# Design review: a minibinder against a putative low-CO2 sensory subunit

A histidine stood out in the target site, sitting where a helix gave way to a strand and meeting the binder through both hydrogen bonding and packing. The target was the putative sensory subunit of a low CO2-induced protein complex from the Terrabacteria group, possibly just one domain of it.

Target sequence: MYLNLARILTYHVVAGKLMKADLAKVNSVISLEGSPISIDCSDGFEVKNATVIAADIEADNGVIHVIDNVILMG

Starting binder, 81 residues: MSFVMFLSDEEYEKLKNMSDDDLVKALSKAIKNIVDDAKGSVSREEAKAIFKEGKKNGDKKLAAIGMTYLLAYQIASAASD

Computed backbone of the complex, before any changes:
Amino acid sequence: MYLNLARILTYHVVAGKLMKADLAKVNSVISLEGSPISIDCSDGFEVKNATVIAADIEADNGVIHVIDNVILMG
Amino acid sequence: MSFVMFLSDEEYEKLKNMSDDDLVKALSKAIKNIVDDAKGSVSREEAKAIFKEGKKNGDKKLAAIGMTYLLAYQIASAASD
Repeated sequence: MYLNLARILTYHVVAGKLMKADLAKVNSVISLEGSPISIDCSDGFEVKNATVIAADIEADNGVIHVIDNVILMG
Repeated sequence: MSFVMFLSDEEYEKLKNMSDDDLVKALSKAIKNIVDDAKGSVSREEAKAIFKEGKKNGDKKLAAIGMTYLLAYQIASAASD
């Protein structure tokens, strides 16, 4: 049985066009997969157990933050 | 290297009702559309060049943009299997 790629990918997707400055105001966000992603901007910029290495890749319909590792629910 | 993608509510709502098969394809397109706005439309070969240039010059943002394109192309390839 194939491990569901869609579940992994949807854990990397969140509602709301949130720049780094917006994420600094919250402790977590809820992924499209449904599990929370912790946000820690107190000492750098981390999402769950990964460090954001390039923030604020912005477009009209969204923003991407590039991280140094895949994040997984659990 | 990976990403987290934060979509406007309008774009996010389009994804919520999709099947798993449709989601992988839509997510590949969504990633590419965001980086296209940031850098313009680039081919897979151009994305490789952008990544290499960013790494060579220590330009982390440029390298991350190139890698994000490569990830989008990888996801698109996996969706066709």

The binder's first strand made backbone hydrogen bonds with that histidine, H12, and with target V14, G16, V63, H65 and I67, while its helices covered nearby hydrophobic residues. All structures and outcomes here were computed, and remain plausible but unmeasured predictions.

## 1. I31F

Binder I31, in the second helix, rested against target I64. The I31F substitution sharply decreased predicted affinity. The candidate could not be placed reliably on the target, perhaps because a rigid ring needed more room than the isoleucine had occupied.

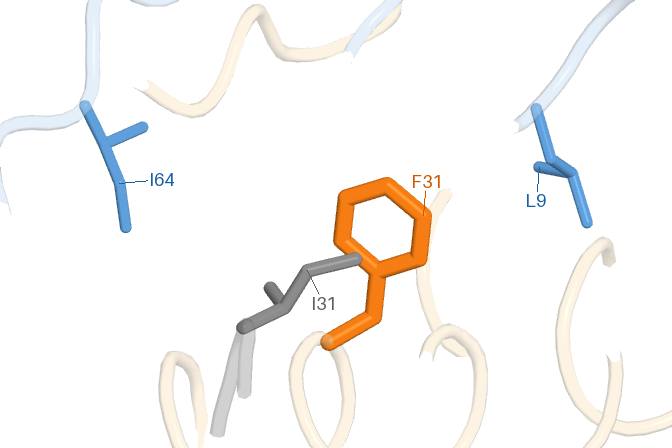
I31F near target L9 and I64, with the old side chain gray, the new one orange and target residues blue. These views use one predicted model apiece and draw its polar contacts as dashes; the text goes by what most predictions agree on, which may be fewer bonds.

## 2. S8M

Binder S8, just past the strand, hydrogen-bonded to the backbone of target N61 through both its backbone and its side chain. Set against the starting design, S8M was far inferior in modelled binding. No dependable complex emerged. Methionine lacked the hydroxyl and may have been too long for this loop.

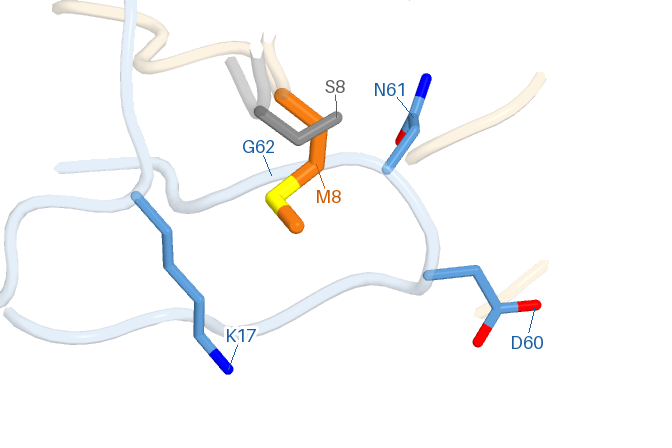
S8M beside target K17, D60, N61 and G62.

## 3. F3A

The ring of binder F3, on the strand, lay against target H12. The sequence containing F3A was predicted to bind much more loosely. Its position on the target was uncertain, and a methyl group probably could not replace the ring's packing surface.

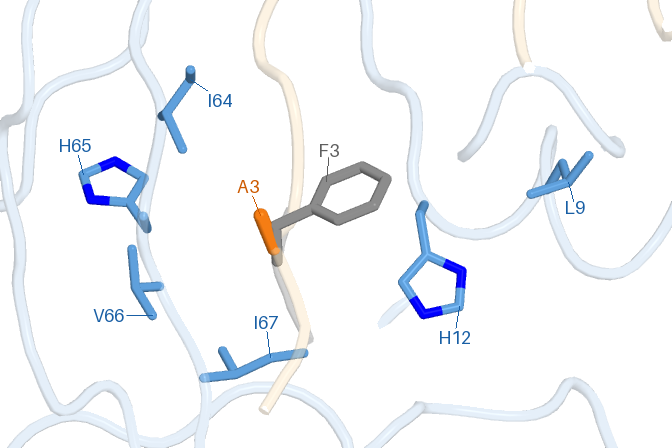
F3A with target L9, H12 and I64.

## 4. V35L

Binder V35, in the second helix, only grazed target I57. With V35L included, the binder was expected to outbind the starting design. The leucine settled against target I64, suggesting that its extra reach closed a hydrophobic gap. V35L was carried forward.

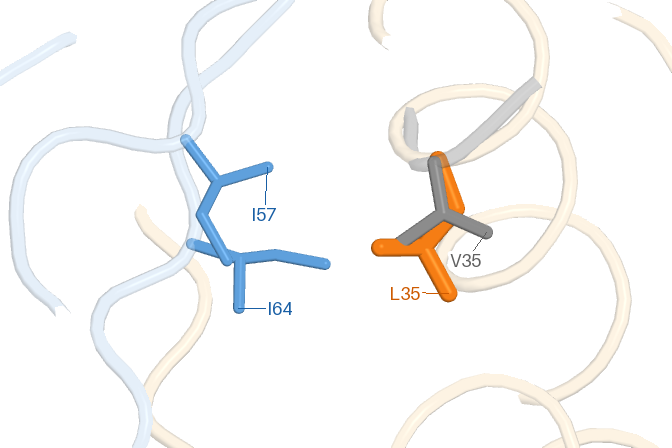
V35L with target I57 and I64.

## 5. A64T

Binder A64, in the fourth helix, sat against target V66. Benchmarked against the best design so far, A64T ranked far lower for predicted binding. The threonine held no lasting target contact. Binder S2 and F3 lost target H12, F3 met target I64 instead, and binder S8 lost its side-chain bond to target N61. A larger, branched residue apparently displaced the interface.

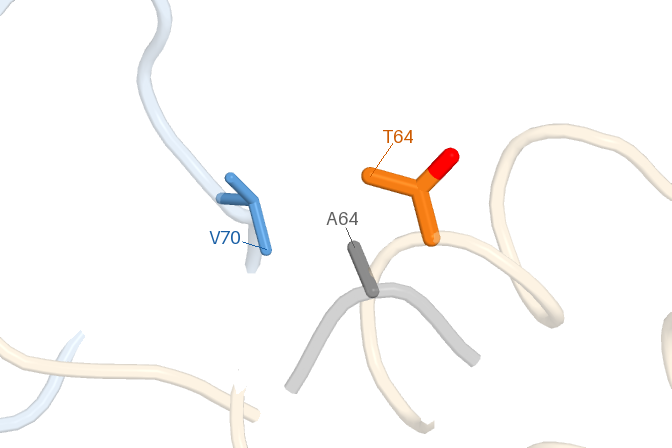
A64T near target V70, with the old binder laid onto the new pose.

## 6. F3R

F3R put a flexible, charged side chain where the binder's phenylalanine had met target H12. The change greatly decreased computed affinity and left no trustworthy binding arrangement. Together with F3A, it suggested that this position needed hydrophobic bulk, which length alone could not supply.

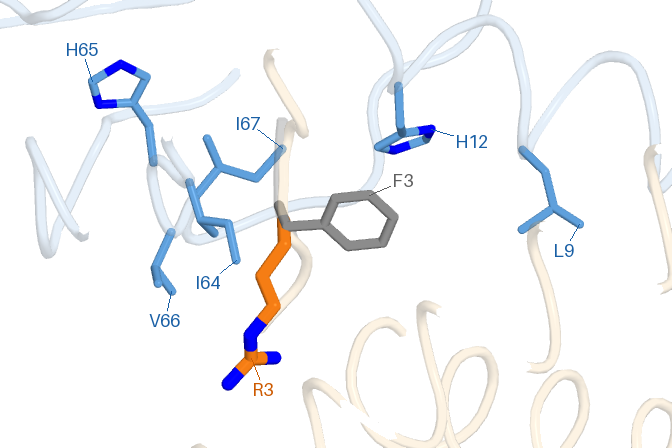
F3R with target L9, H12 and I64.

## 7. M1Y + E11W + A64V

The binder's terminal M1 touched target I53 and V66, its first-helix E11 touched target N61, and its A64 touched target V66. Against the best design so far, M1Y + E11W + A64V was far inferior in predicted binding. No reliable contacts were available to separate the effects, although valine resembled the threonine already tried at position 64.

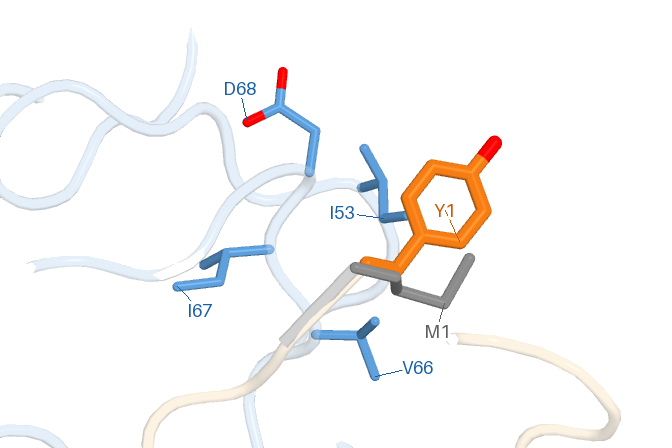
M1Y near target I53, V66, I67 and D68.

## 8. K16F + D20A + I65M

Binder K16, in a loop, brushed target L32; second-helix D20 leaned on target A6; and fourth-helix I65 skimmed target I57. The sequence containing K16F + D20A + I65M was modelled as binding much more loosely. Its placement was unresolved, so contacts did not explain the loss.

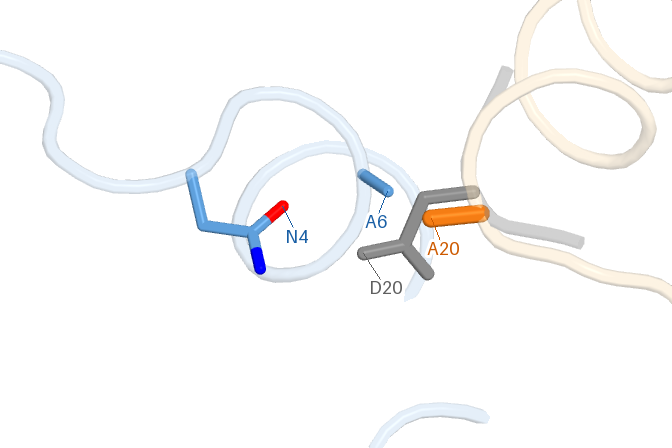
D20A beside target N4 and A6.

## 9. F3Y + L27M + I75V

Binder F3 met target H12, second-helix L27 covered target L9 and V13, and fourth-helix I75 also reached L9. With F3Y + L27M + I75V included, the binder was expected to fall far short of the best design so far. No convincing complex formed. The added hydroxyl or looser packing around target L9 could have been responsible.

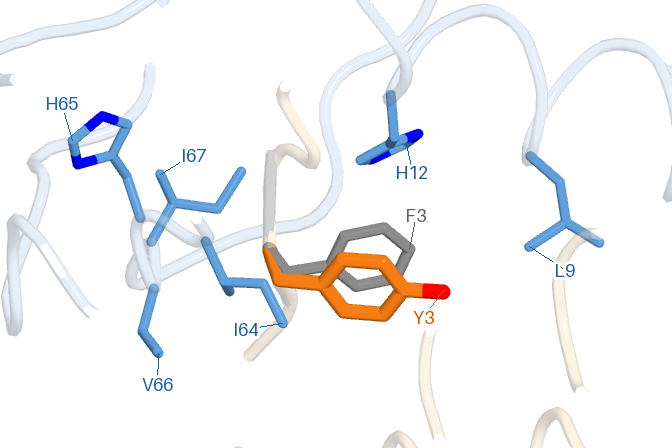
F3Y with target L9, H12 and I64.

## 10. D37Q

Binder D37, in the second helix, touched target A59 and hydrogen-bonded to the backbone of target D60, close to that residue's negative charge. D37Q ranked above the best design so far for predicted binding. Glutamine kept both contacts, and both it and binder N33 gained hydrogen bonds to target N61. Relief of charge repulsion probably helped, and D37Q was kept.

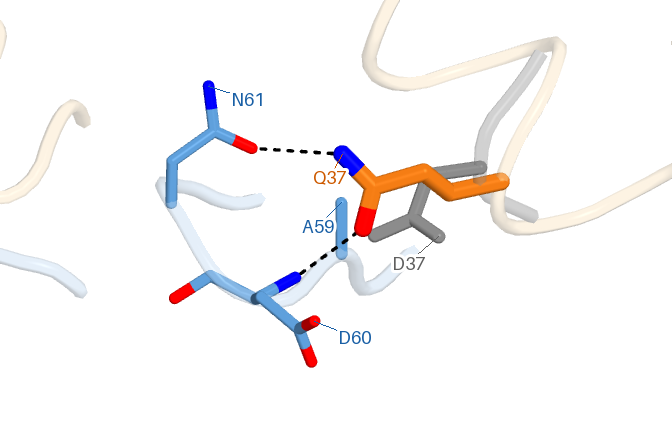
D37Q with target A59, D60 and N61.

## 11. L23V + I34L + Q37Y

Along the binder's second helix, L23 touched target T10, I34 lay over target A59, G62 and I64, and Q37 engaged target A59, D60 and N61. L23V + I34L + Q37Y steeply decreased predicted affinity. The binder had no well-defined placement. Reshaping two side chains beside the same target turn may have crowded it, but neither was isolated.

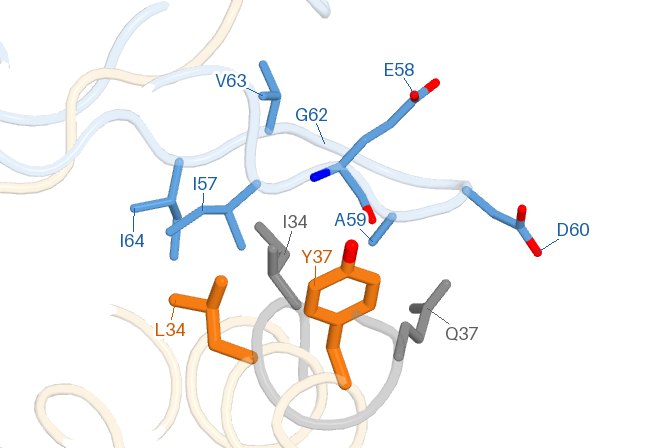
I34L + Q37Y near target A59, D60, G62 and I64, with the candidate laid onto the earlier design's pose.

## 12. F6I + E11A + A64I

On the strand, binder F6 nestled among target V14, L18, L23, V29, V63 and H65. Binder E11 touched target N61, and binder A64 met target I53 and V66. F6I + E11A + A64I was far inferior to the best design so far in computed binding, with no credible complex. Losing the ring and enlarging position 64 were both plausible causes.

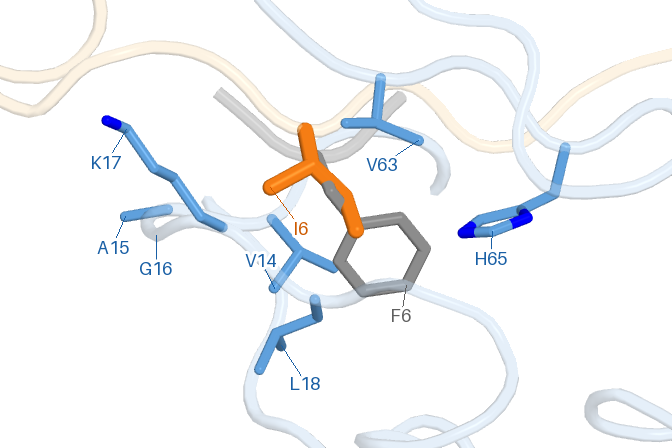
F6I among target V14, L18, V63 and H65.

## 13. I34Y

Binder I34 covered target A59, G62 and I64. The sequence containing I34Y was predicted to bind far more loosely. Its binding geometry remained uncertain, and the surface around this tight turn probably could not accommodate a large ring with a polar tip.

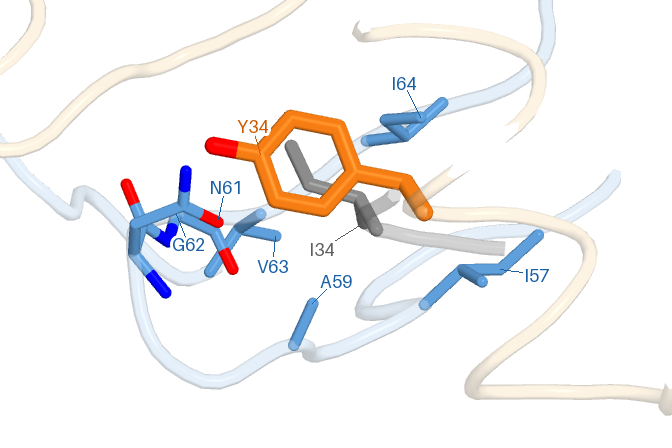
I34Y near target I57, A59, G62 and I64.

## 14. V4I + V24I + K39L

Binder V4, on the strand, paired with target H65; second-helix V24 touched target L5, A6 and L9; and binder K39 had no consistent partner. With V4I + V24I + K39L included, the binder was expected to outbind the best design so far.

Binder I4 additionally reached target I37, I24 kept the valine's partners, and L39 met target I57, as did binder I34 and A38. Binder T68 gained target V66 as M1 lost it, while binder N33 and Q37 lost their bonds to target N61. Wider hydrophobic coverage likely outweighed those losses. All three substitutions were carried forward, their separate contributions unknown.

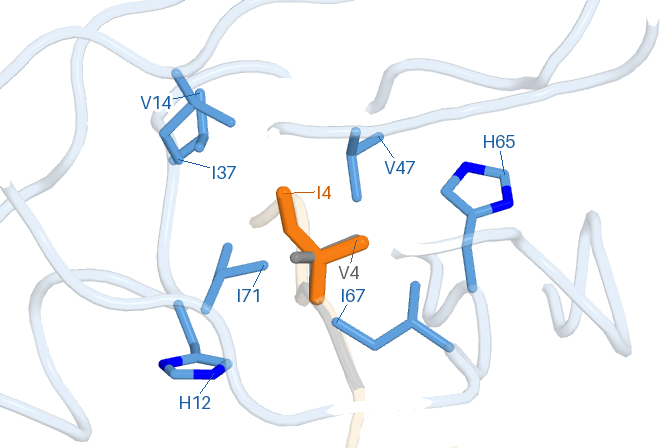
V4I with target I37, V47, H65 and I67.

## 15. S2M + M5Q + F6Q

On the binder's strand, S2 hydrogen-bonded to target H12 and I67, M5 paired with target H12 and V14 while touching I64, and F6 occupied the patch around target L18. S2M + M5Q + F6Q ranked far below the best design so far for modelled binding. It could not be positioned with confidence, possibly because polar amides suited these nonpolar surfaces poorly and the serine hydroxyl was gone.

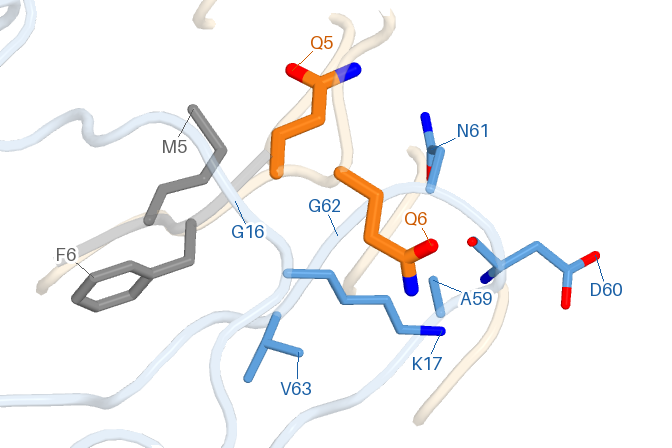
M5Q + F6Q near target G16, K17, G62 and V63, with the candidate laid onto the earlier design's pose.

## 16. E11D

Binder E11 rested against target N61. The E11D change left predicted affinity essentially unaltered. The shorter aspartate hydrogen-bonded to N61, while binder L7 lost contact with target V13, so gain and loss may have cancelled. The substitution was not kept.

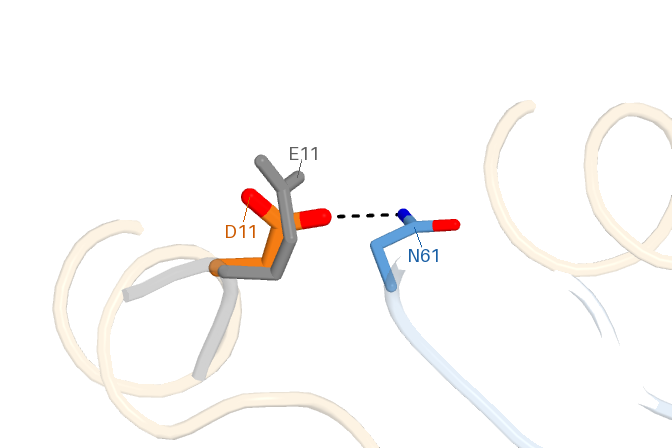
E11D beside target N61.

## 17. L23V + T68V + S77D

Binder L23 touched target T10. In the binder's fourth helix, T68 met target V66 and S77 had no regular target contact. Set against the best design so far, L23V + T68V + S77D was superior in predicted binding, and all three were kept.

Both valines retained the earlier partners, D77 stayed clear of the target, and binder I34 lost target I57, so contacts did not explain the gain. Replacing threonine's hydroxyl with a methyl may have suited target V66. L23V, also present in candidate 11, was evidently tolerated here.

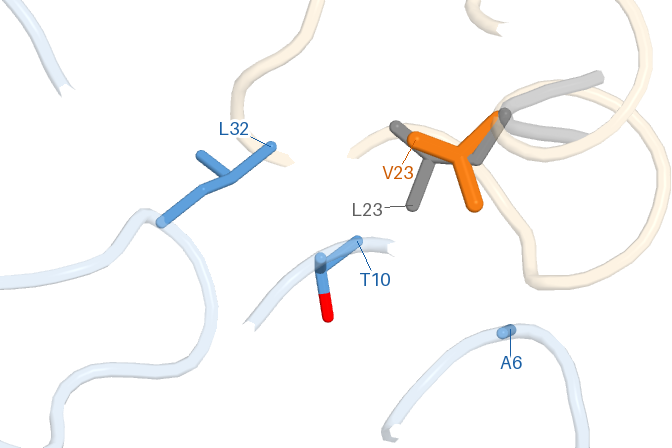
Binder L23V near target A6, T10 and L32.

## The resulting design and what the target wanted

The best design overall carried V4I + L23V + V24I + V35L + D37Q + K39L + T68V + S77D. It was predicted to bind far better than the start, with a confidently modelled interface.

Final sequence: MSFIMFLSDEEYEKLKNMSDDDVIKALSKAIKNILDQALGSVSREEAKAIFKEGKKNGDKKLAAIGMVYLLAYQIADAASD

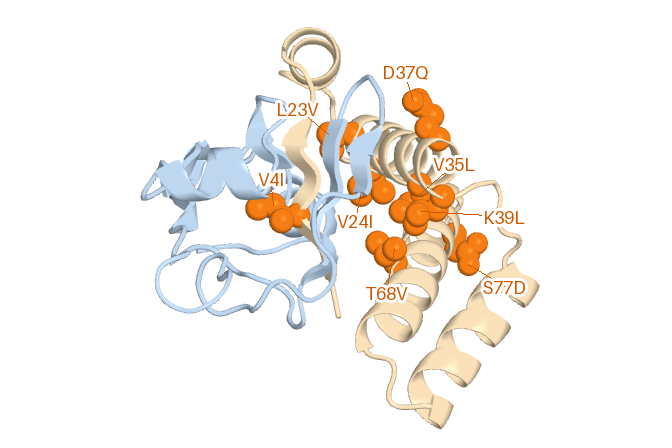
The final complex, with the target pale blue, the binder pale orange and side chains that differ from the start as orange spheres.

The predictions favored a binder strand hydrogen-bonded to target H12–G16 and V63–I67. That strand kept phenylalanine at position 3 against target L9 and H12, methionine at 5 against target I64, and phenylalanine at 6 among target V14, L18, L23 and V29, flanked by serines at 2 and 8. Of these, only positions 3 and 8 were tested singly.

On the binder's helices, the predictions favored aliphatic side chains: isoleucines at 31 and 34 and leucine at 35 around target I64, and a small alanine at 64 against target V66. Neutral glutamine at binder position 37 was preferred to an acid near target D60. Binder I4, I24, L39 and V68 fitted the hydrophobic pattern, though their support came only from combinations.

The predictions argued against aromatic rings at binder positions 31 and 34, branched residues at 64, a long side chain at 8, and a small or charged residue at 3.